# Mutating a minibinder against a Pseudidiomarina DUF3718 protein

The target was a DUF3718 domain-containing protein from Pseudidiomarina.

Target sequence: MLLLAAIGTLLPITPVSAQALSGTDELALVFCTYVRDNDSNRLRSKLRAERLRMRDIYSSVRCNDSSLIQFALRHKSYDIGRYIASSVEPEDIQASGDYEWARQHQLLDNPIGQVLRARLTQ

Starting binder: ENDYDYDKGYPSRAMLEALANGDPAAKRAYIEALRRRYADDEFLDDDFFDSLEDFDFAAFFRQFLEQ

Predicted structure:
């Protein structure tokens, strides 16, 4: 009986792809562009319009093989990077390896690095 | 030319590969497709699309080809 009844529950969400070619990936492109441009206000407004929180999308968005925090560090986007680093779960920051990545690239002496240190000592 | 899938909201495989290789014609076509698809979106305005002219699409789309 997997026939008709099985399809009535939830539309299967395409598995969260690693930046696959769906509309979700274009939303990721939008977020990556805001991070590059240090546009924290547009990021917050777009999240609200999509009814998403930063913690809902952090682990699934990659910007040129970087996490959003790493991408902000590469572009010196300190306003949006501080917002992101304060808004996501410490477990997701740890899973992305953001502190160690920033340390290895000598990118901890900045406002984002300060937030990363604070989140990891908590 | 119209290698963008408006129903699924992303470039075709061929356009993705051209974008990943830094093809300037593919970049222009992709930005035009986004302007058309999101013409009524109040959060994706002309300033946003102008800012995409400098975005590194090659690096962004290359991450999908190395899976």
């Amino acid at each position: 009986m997997l026939l008709l009844a099985a399809i009535g529950t939830l539309l299967p969400i395409t598995p969260v792809s690693a930046q696959a070619l769906s509309g979700t990936d274009e939303l990721a492109l939008v977020f990556c562009t805001y991070v590059r441009d240090n546009d924290s206000n547009r990021l917050r407004s777009k999240l609200r319009a999509e009814r998403l929180r930063m913690r809902d999308i952090y682990s699934s968005v990659r910007c040129n093989d970087s996490s959003l925090i790493q991408f902000a560090l590469r572009h010196k986007s300190y306003d949006i990077g501080r917002y992101i680093a304060s808004s996501v779960e410490p477990e997701d920051i740890q899973a992305s390896g953001d502190y160690e990545w920033a340390r290895q690239h000598q990118l901890l002496d900045n406002p984002i690095g300060q937030v990363l240190r604070a989140r990891l000592t908590q | 030319e119209n290698d963008y899938d408006y129903d699924k909201g992303y470039p075709s495989r061929a356009m993705l590969e051209a974008l990943a290789n830094g093809d300037p014609a593919a970049k222009r076509a992709y930005i035009e497709a986004l302007r058309r698809r999101y013409a009524d979106d109040e959060f994706l305005d002309d300033d946003f699309f102008d800012s995409l002219e400098d975005f590194d699409f090659a690096a962004f789309f290359r991450q999908f080809l190395e899976q």

All structures were modelled and all binding effects predicted from them, not measured.

## Candidate 1: Gly9Lys/Phe60Glu

Binder loop residue Gly9 grazed target Ser22, Gly23 and Glu26, while Phe60, in helix 4, packed against target Leu29 and made a backbone hydrogen bond to Asn64. The candidate scored far below the start. It could not be placed reliably, leaving its contacts unknown; a charge beside hydrophobic Leu29 was plausibly costly.

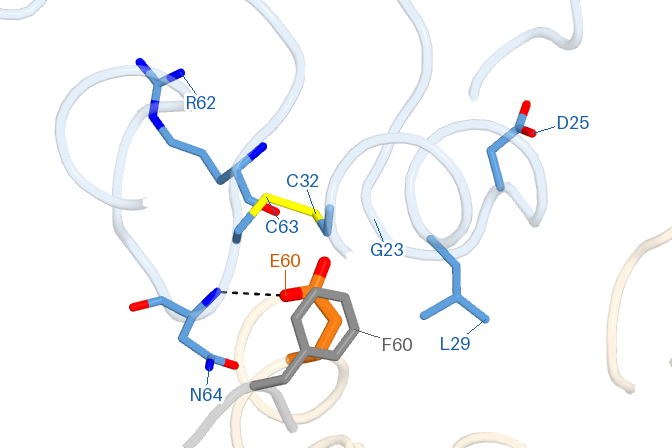
Phe60Glu near target Leu29, Cys32 and Asn64, with the old side chain gray, the new orange and target residues blue. Only one of the repeated predictions is pictured each time, with dashes for its possible hydrogen bonds; some don't hold up in repeat predictions, and the text doesn't count them.

## Candidate 2: Asp41Gln/Phe60Gln

Glutamine replaced both the binder's loop residue Asp41, salt-bridged to target Lys46, and its Phe60, against target Leu29. Predicted affinity was much lower. No dependable binding mode emerged, perhaps because a charge pair and a hydrophobic contact were removed together.

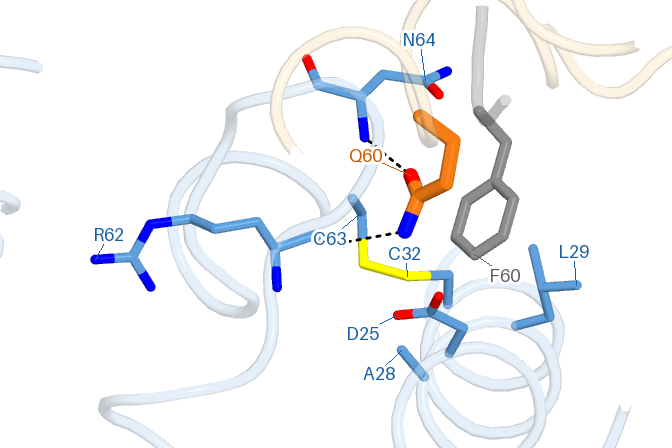
Phe60Gln beside target Ala28, Leu29 and Asn64.

## Candidate 3: Phe43Leu/Phe64Tyr

Binder loop residue Phe43 lay against target Ser45, Lys46 and Ala49, with a backbone hydrogen bond to Tyr34. In helix 4, Phe64 rested on target Asp25. The pair was predicted to be helpful, and this became the current lead. Leu43 kept all but the Ala49 contact, while Tyr64 only brushed target Asp25 and Ala28. These contacts did not explain the gain.

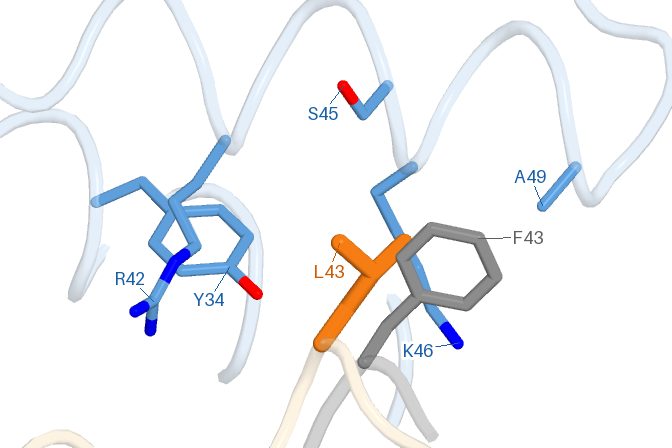
Phe43Leu among target Tyr34, Ser45, Lys46 and Ala49.

## Candidate 4: Ala59Leu/Tyr64Arg

In binder helix 4, Ala59 touched target Asn64, and Tyr64 skimmed target Asp25 and Ala28. By the score, the candidate was inferior to the current lead. Leu59 stayed on Asn64 and Arg64 salt-bridged Asp25, but binder Phe55 and Gln63 lost their packing on target Phe71 and Arg62, respectively. Those losses may have outweighed the new bridge.

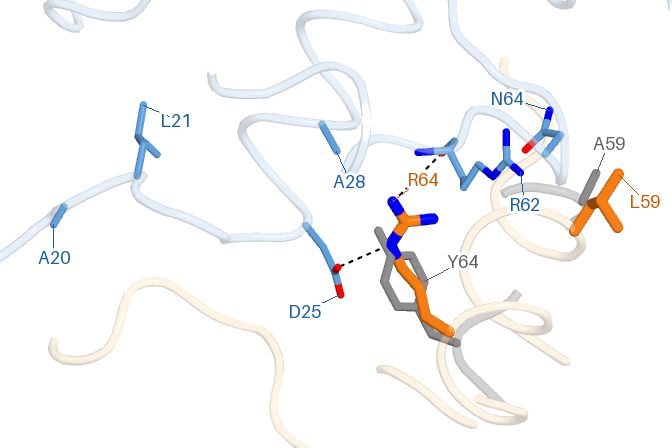
Ala59Leu/Tyr64Arg with target Asp25, Ala28, Arg62 and Asn64.

## Candidate 5: Gly9Ala/Phe61Arg

The binder's Gly9 lightly touched target Ser22 and Glu26; its Phe61, in helix 4, had no lasting target contact. The mutations were predicted to be very harmful. Arg61 paired with target Asp25, but Ala9 held no contact and binder Tyr4 lost its hydrogen bond to Glu26. The loop may have needed glycine's flexibility, or Phe61 may have supported the binder's fold.

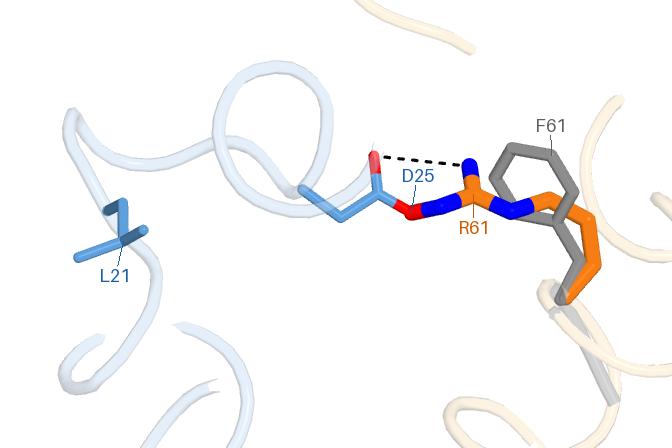
Phe61Arg near target Leu21 and Asp25.

## Candidate 6: Leu16Ile/Leu43Glu

In the current lead, Leu16 of helix 1 made no consistent contact, while Leu43 met target Tyr34, Ser45 and Lys46. Predicted affinity was lower. Ile16 reached target Leu21, but Glu43 retained only Lys46. Binder Phe55 also left target Phe71, and binder Phe60 left target Ala28. Glutamate formed no salt bridge with Lys46, so it may have sacrificed packing without compensation.

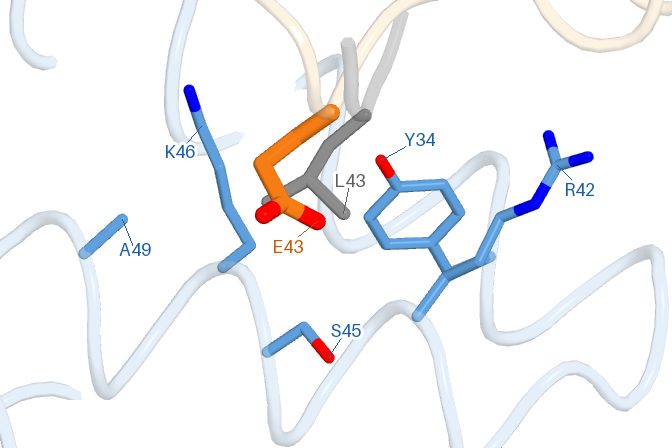
Leu43Glu beside target Tyr34, Ser45 and Lys46.

## Candidate 7: Asp56Glu/Phe60Ile

Binder loop residue Asp56 grazed target Asn64, while binder Phe60 covered target Ala28 and Leu29. This candidate scored far below the current lead and had no trustworthy placement. Since isoleucine is also hydrophobic, position 60 may need the ring's size and shape, although Asp56Glu could have contributed.

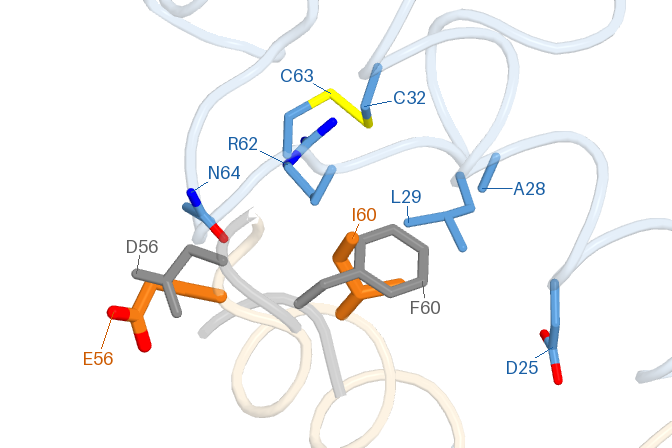
Asp56Glu/Phe60Ile with target Ala28, Leu29, Cys32 and Asn64.

## Candidate 8: Leu34Tyr/Leu44Phe

Leu34, in binder helix 2, leaned on target Glu26, and the binder's loop residue Leu44 on target Val30. The pair was predicted to be harmful. Both rings kept those partners, and Phe44 added target Lys46. Binder Tyr30 and Phe60 gained target Asp25 and Cys32, respectively, but binder Leu43 lost its bond to target Tyr34, and binder Leu52 left target Thr33. The extra bulk possibly shifted the interface.

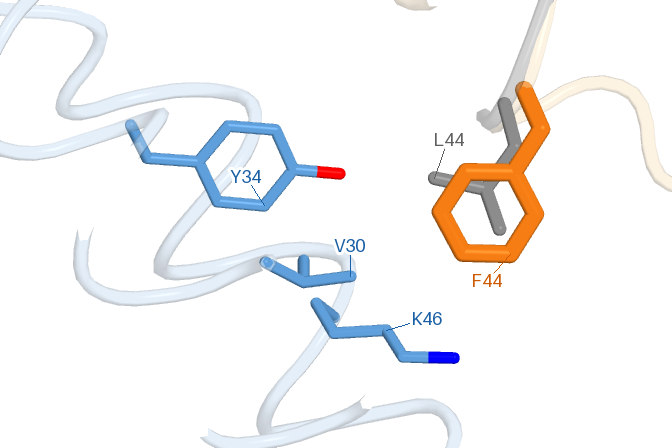
Leu44Phe near target Val30, Tyr34 and Lys46, with the old binder superimposed on the new pose.

## Candidate 9: Gln63Arg/Tyr64Phe

Gln63, in binder helix 4, packed against target Arg62 and hydrogen-bonded to the backbone of Arg62 and Asp65. Neighbouring Tyr64 just reached target Asp25 and Ala28. The result was inferior by the score. Arg63 only grazed Arg62, Phe64 settled on target Gly23 and Thr24, and binder Phe55 lost target Phe71. Losing the amide's hydrogen bonds was a likely cost.

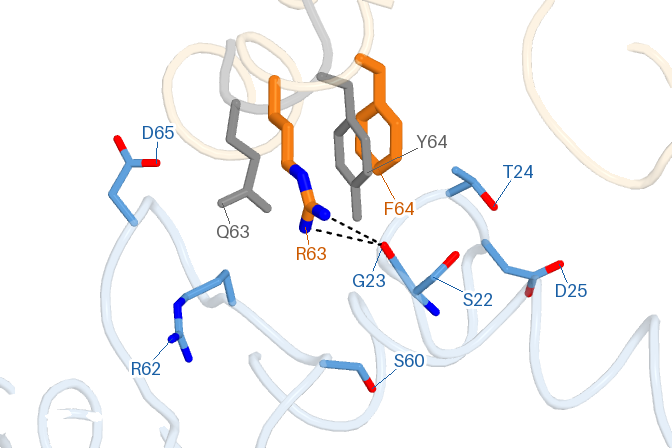
Gln63Arg/Tyr64Phe with target Gly23, Thr24, Arg62 and Asp65.

## Candidate 10: Leu16Phe/Gln63Tyr

Aromatic residues replaced binder Leu16, which lacked a stable partner, and Gln63, which bonded to the target backbone at Arg62 and Asp65. Predicted affinity was lower than the current lead's. Phe16 met target Leu21, and Tyr63 lay against Arg62 and Asp65 without the hydrogen bonds, suggesting that packing could not replace them. Binder Arg37 also lost its salt bridge to target Glu26, and binder Phe55 left target Phe71.

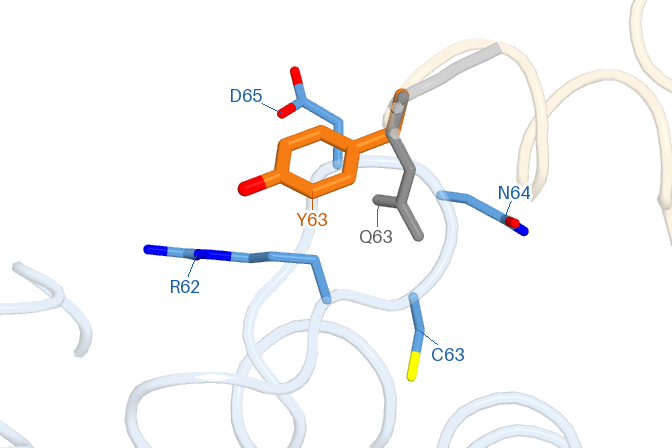
Gln63Tyr beside target Arg62, Cys63, Asn64 and Asp65.

## Candidate 11: Leu16Phe/Phe57Leu

The binder's unengaged Leu16 was mutated again, now alongside Phe57, which lay in helix 4 against target Leu29. The candidate scored above the current lead and replaced it. Phe16 contacted target Leu21, and Leu57 kept Leu29. Binder Asp56 gained a backbone hydrogen bond to target Asn64, while binder Leu52 left target Thr33. Added hydrophobic contact or an easier fit for helix 4 could explain the gain; neither mutation was tested alone.

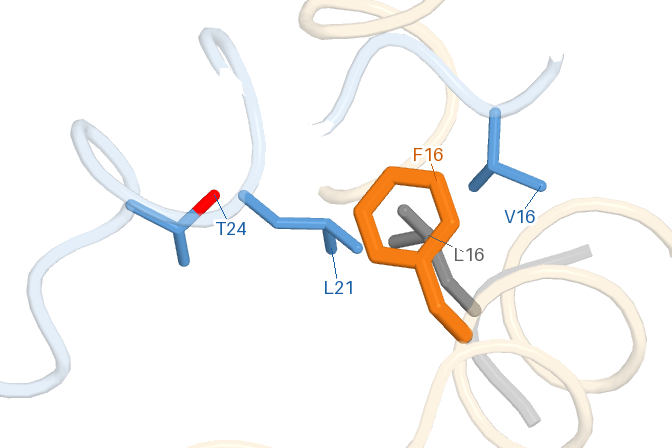
Leu16Phe near target Val16, Leu21 and Thr24.

## Candidate 12: Asp54Ser/Glu66Arg

Asp54, in binder helix 3, brushed target Arg36, and Glu66, in the binder's tail, had no regular contact. Predicted affinity was about the same, so the current lead stayed. Ser54 hydrogen-bonded to Arg36, and Arg66 salt-bridged target Asp65. Such polar contacts compete with water, which may explain the lack of gain.

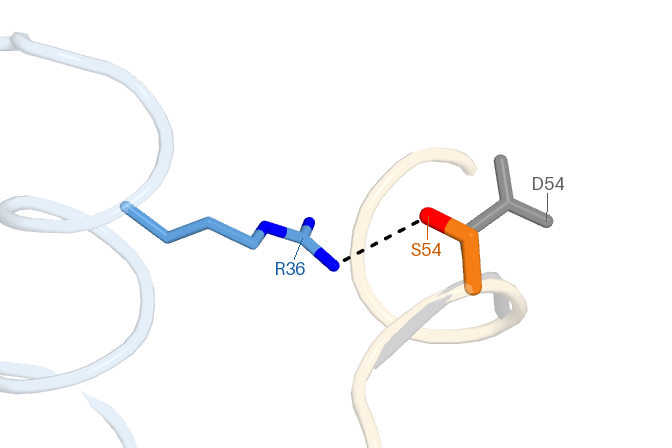
Asp54Ser beside target Arg36.

## Candidate 13: Arg37Gln/Leu44Met

Arg37, in binder helix 2, formed a salt bridge with target Glu26, while binder Leu44 touched target Val30. The pair was predicted to be harmless but offered no gain and was not kept. Gln37 and binder Leu34 both lost Glu26, while Met44 retained Val30. The bridge seemed dispensable, and flexible methionine probably fitted leucine's space.

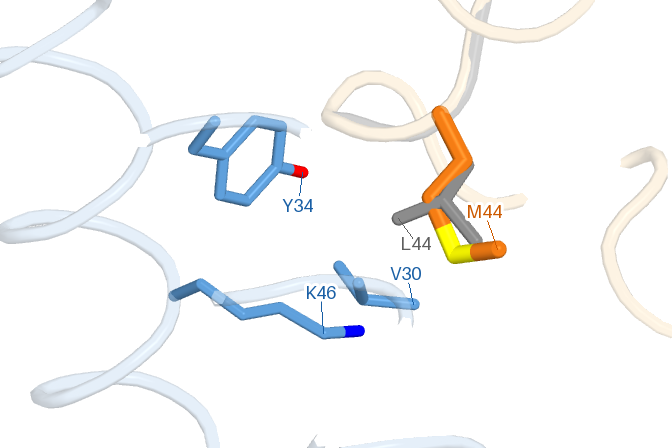
Leu44Met with target Val30, Tyr34 and Lys46.

## Candidate 14: Asp45Lys/Gln63Trp

Binder loop residue Asp45 paired with target Arg42, and binder Gln63 bonded to the backbone of target Arg62, Asn64 and Asp65. The candidate was far inferior by the score. Trp63 packed against Arg62 and Asp65, hydrogen-bonding only to Asp65. Lys45 disengaged, and binder Asp47 took over Arg42. Binder Leu43 and Phe48 lost target Tyr34, and binder Ser51 lost target Asp37. Both the charge reversal and the missing amide may have mattered.

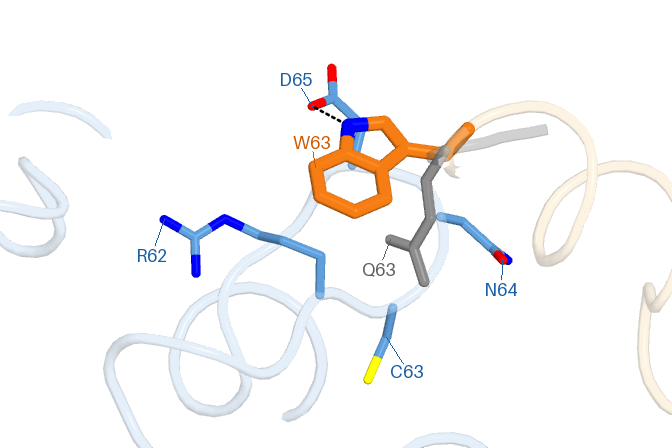
Gln63Trp near target Arg62, Asn64 and Asp65.

## Candidate 15: Phe48Met/Phe61Tyr

Phe48, in binder helix 3, nestled against target Val30, Thr33 and Tyr34; binder Phe61 had no persistent partner. Predicted affinity was much lower. Tyr61 reached target Asp25, but Met48 lost Tyr34, and binder Tyr30 left target Leu29. Methionine probably could not reproduce the ring's broad contact, though Phe61Tyr may have shared the blame.

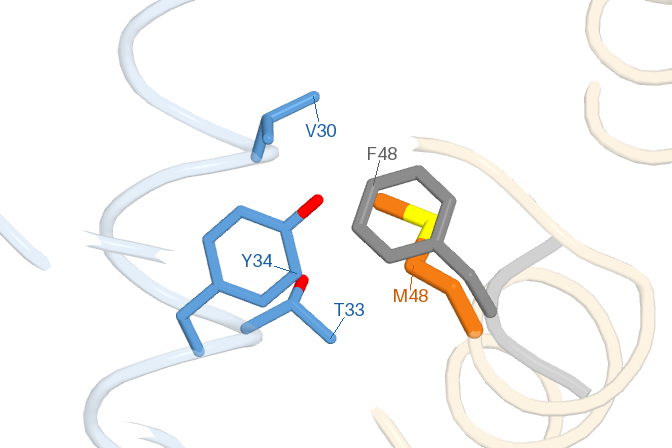
Phe48Met among target Val30, Thr33 and Tyr34.

## Candidate 16: Arg13Tyr/Leu57Ile

Arg13, in binder helix 1, made no sustained contact, while binder Leu57 touched target Leu29. The candidate scored about level with the current lead, which was retained. Neither new residue engaged the target consistently, suggesting that direct contact from position 57 mattered little.

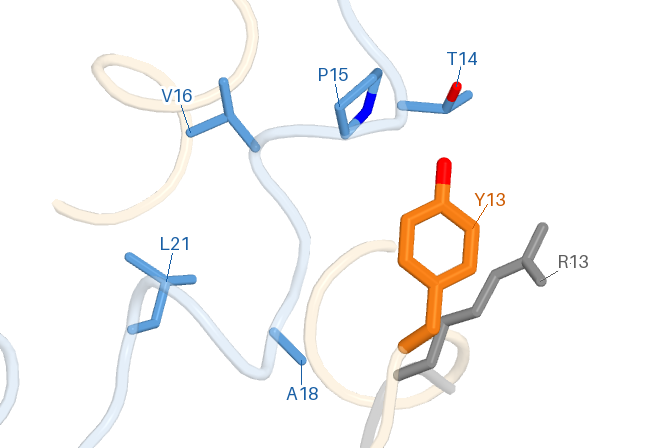
Arg13Tyr with target Thr14, Pro15, Val16, Ala18 and Leu21.

## The final design

Candidate 11 was the best overall, carrying Leu16Phe/Phe43Leu/Phe57Leu/Phe64Tyr. Its predicted affinity was far higher than the start's, and its interface was modelled with confidence.

Final binder: ENDYDYDKGYPSRAMFEALANGDPAAKRAYIEALRRRYADDELLDDDFFDSLEDFDLAAFFRQYLEQ

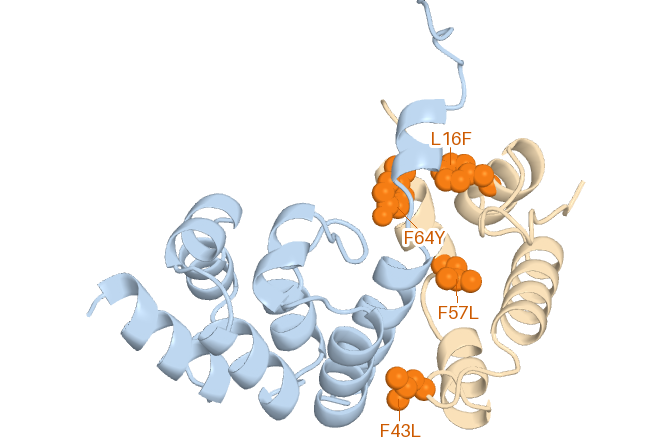
The final complex, with the target pale blue, the binder pale orange and side chains differing from the start as orange spheres.

## What this target wants from a binder

The predictions favored hydrophobic coverage of the target helix from Ala28 to Tyr34, notably by binder Phe48, Phe55 and Phe60. They also favored leucine at binder positions 43 and 57, phenylalanine at 16 and tyrosine at 64, with leucine or methionine accepted at 44. Because mutations came in pairs, these individual preferences remain inferences.

Around that patch, the favored designs kept binder Gln63 bonded to the target loop from Arg62 to Asp65, binder Tyr4, Tyr30 and Tyr38 around target Glu26, and binder Asp41 and Asp45 opposite target Lys46 and Arg42.

In the binder, the predictions argued against replacing Gly9, Phe48, Phe60, Phe61 or Gln63, placing glutamate at 43 or lysine at 45, and making both 34 and 44 aromatic. New salt bridges to target Asp25 or Asp65 came with no predicted gain.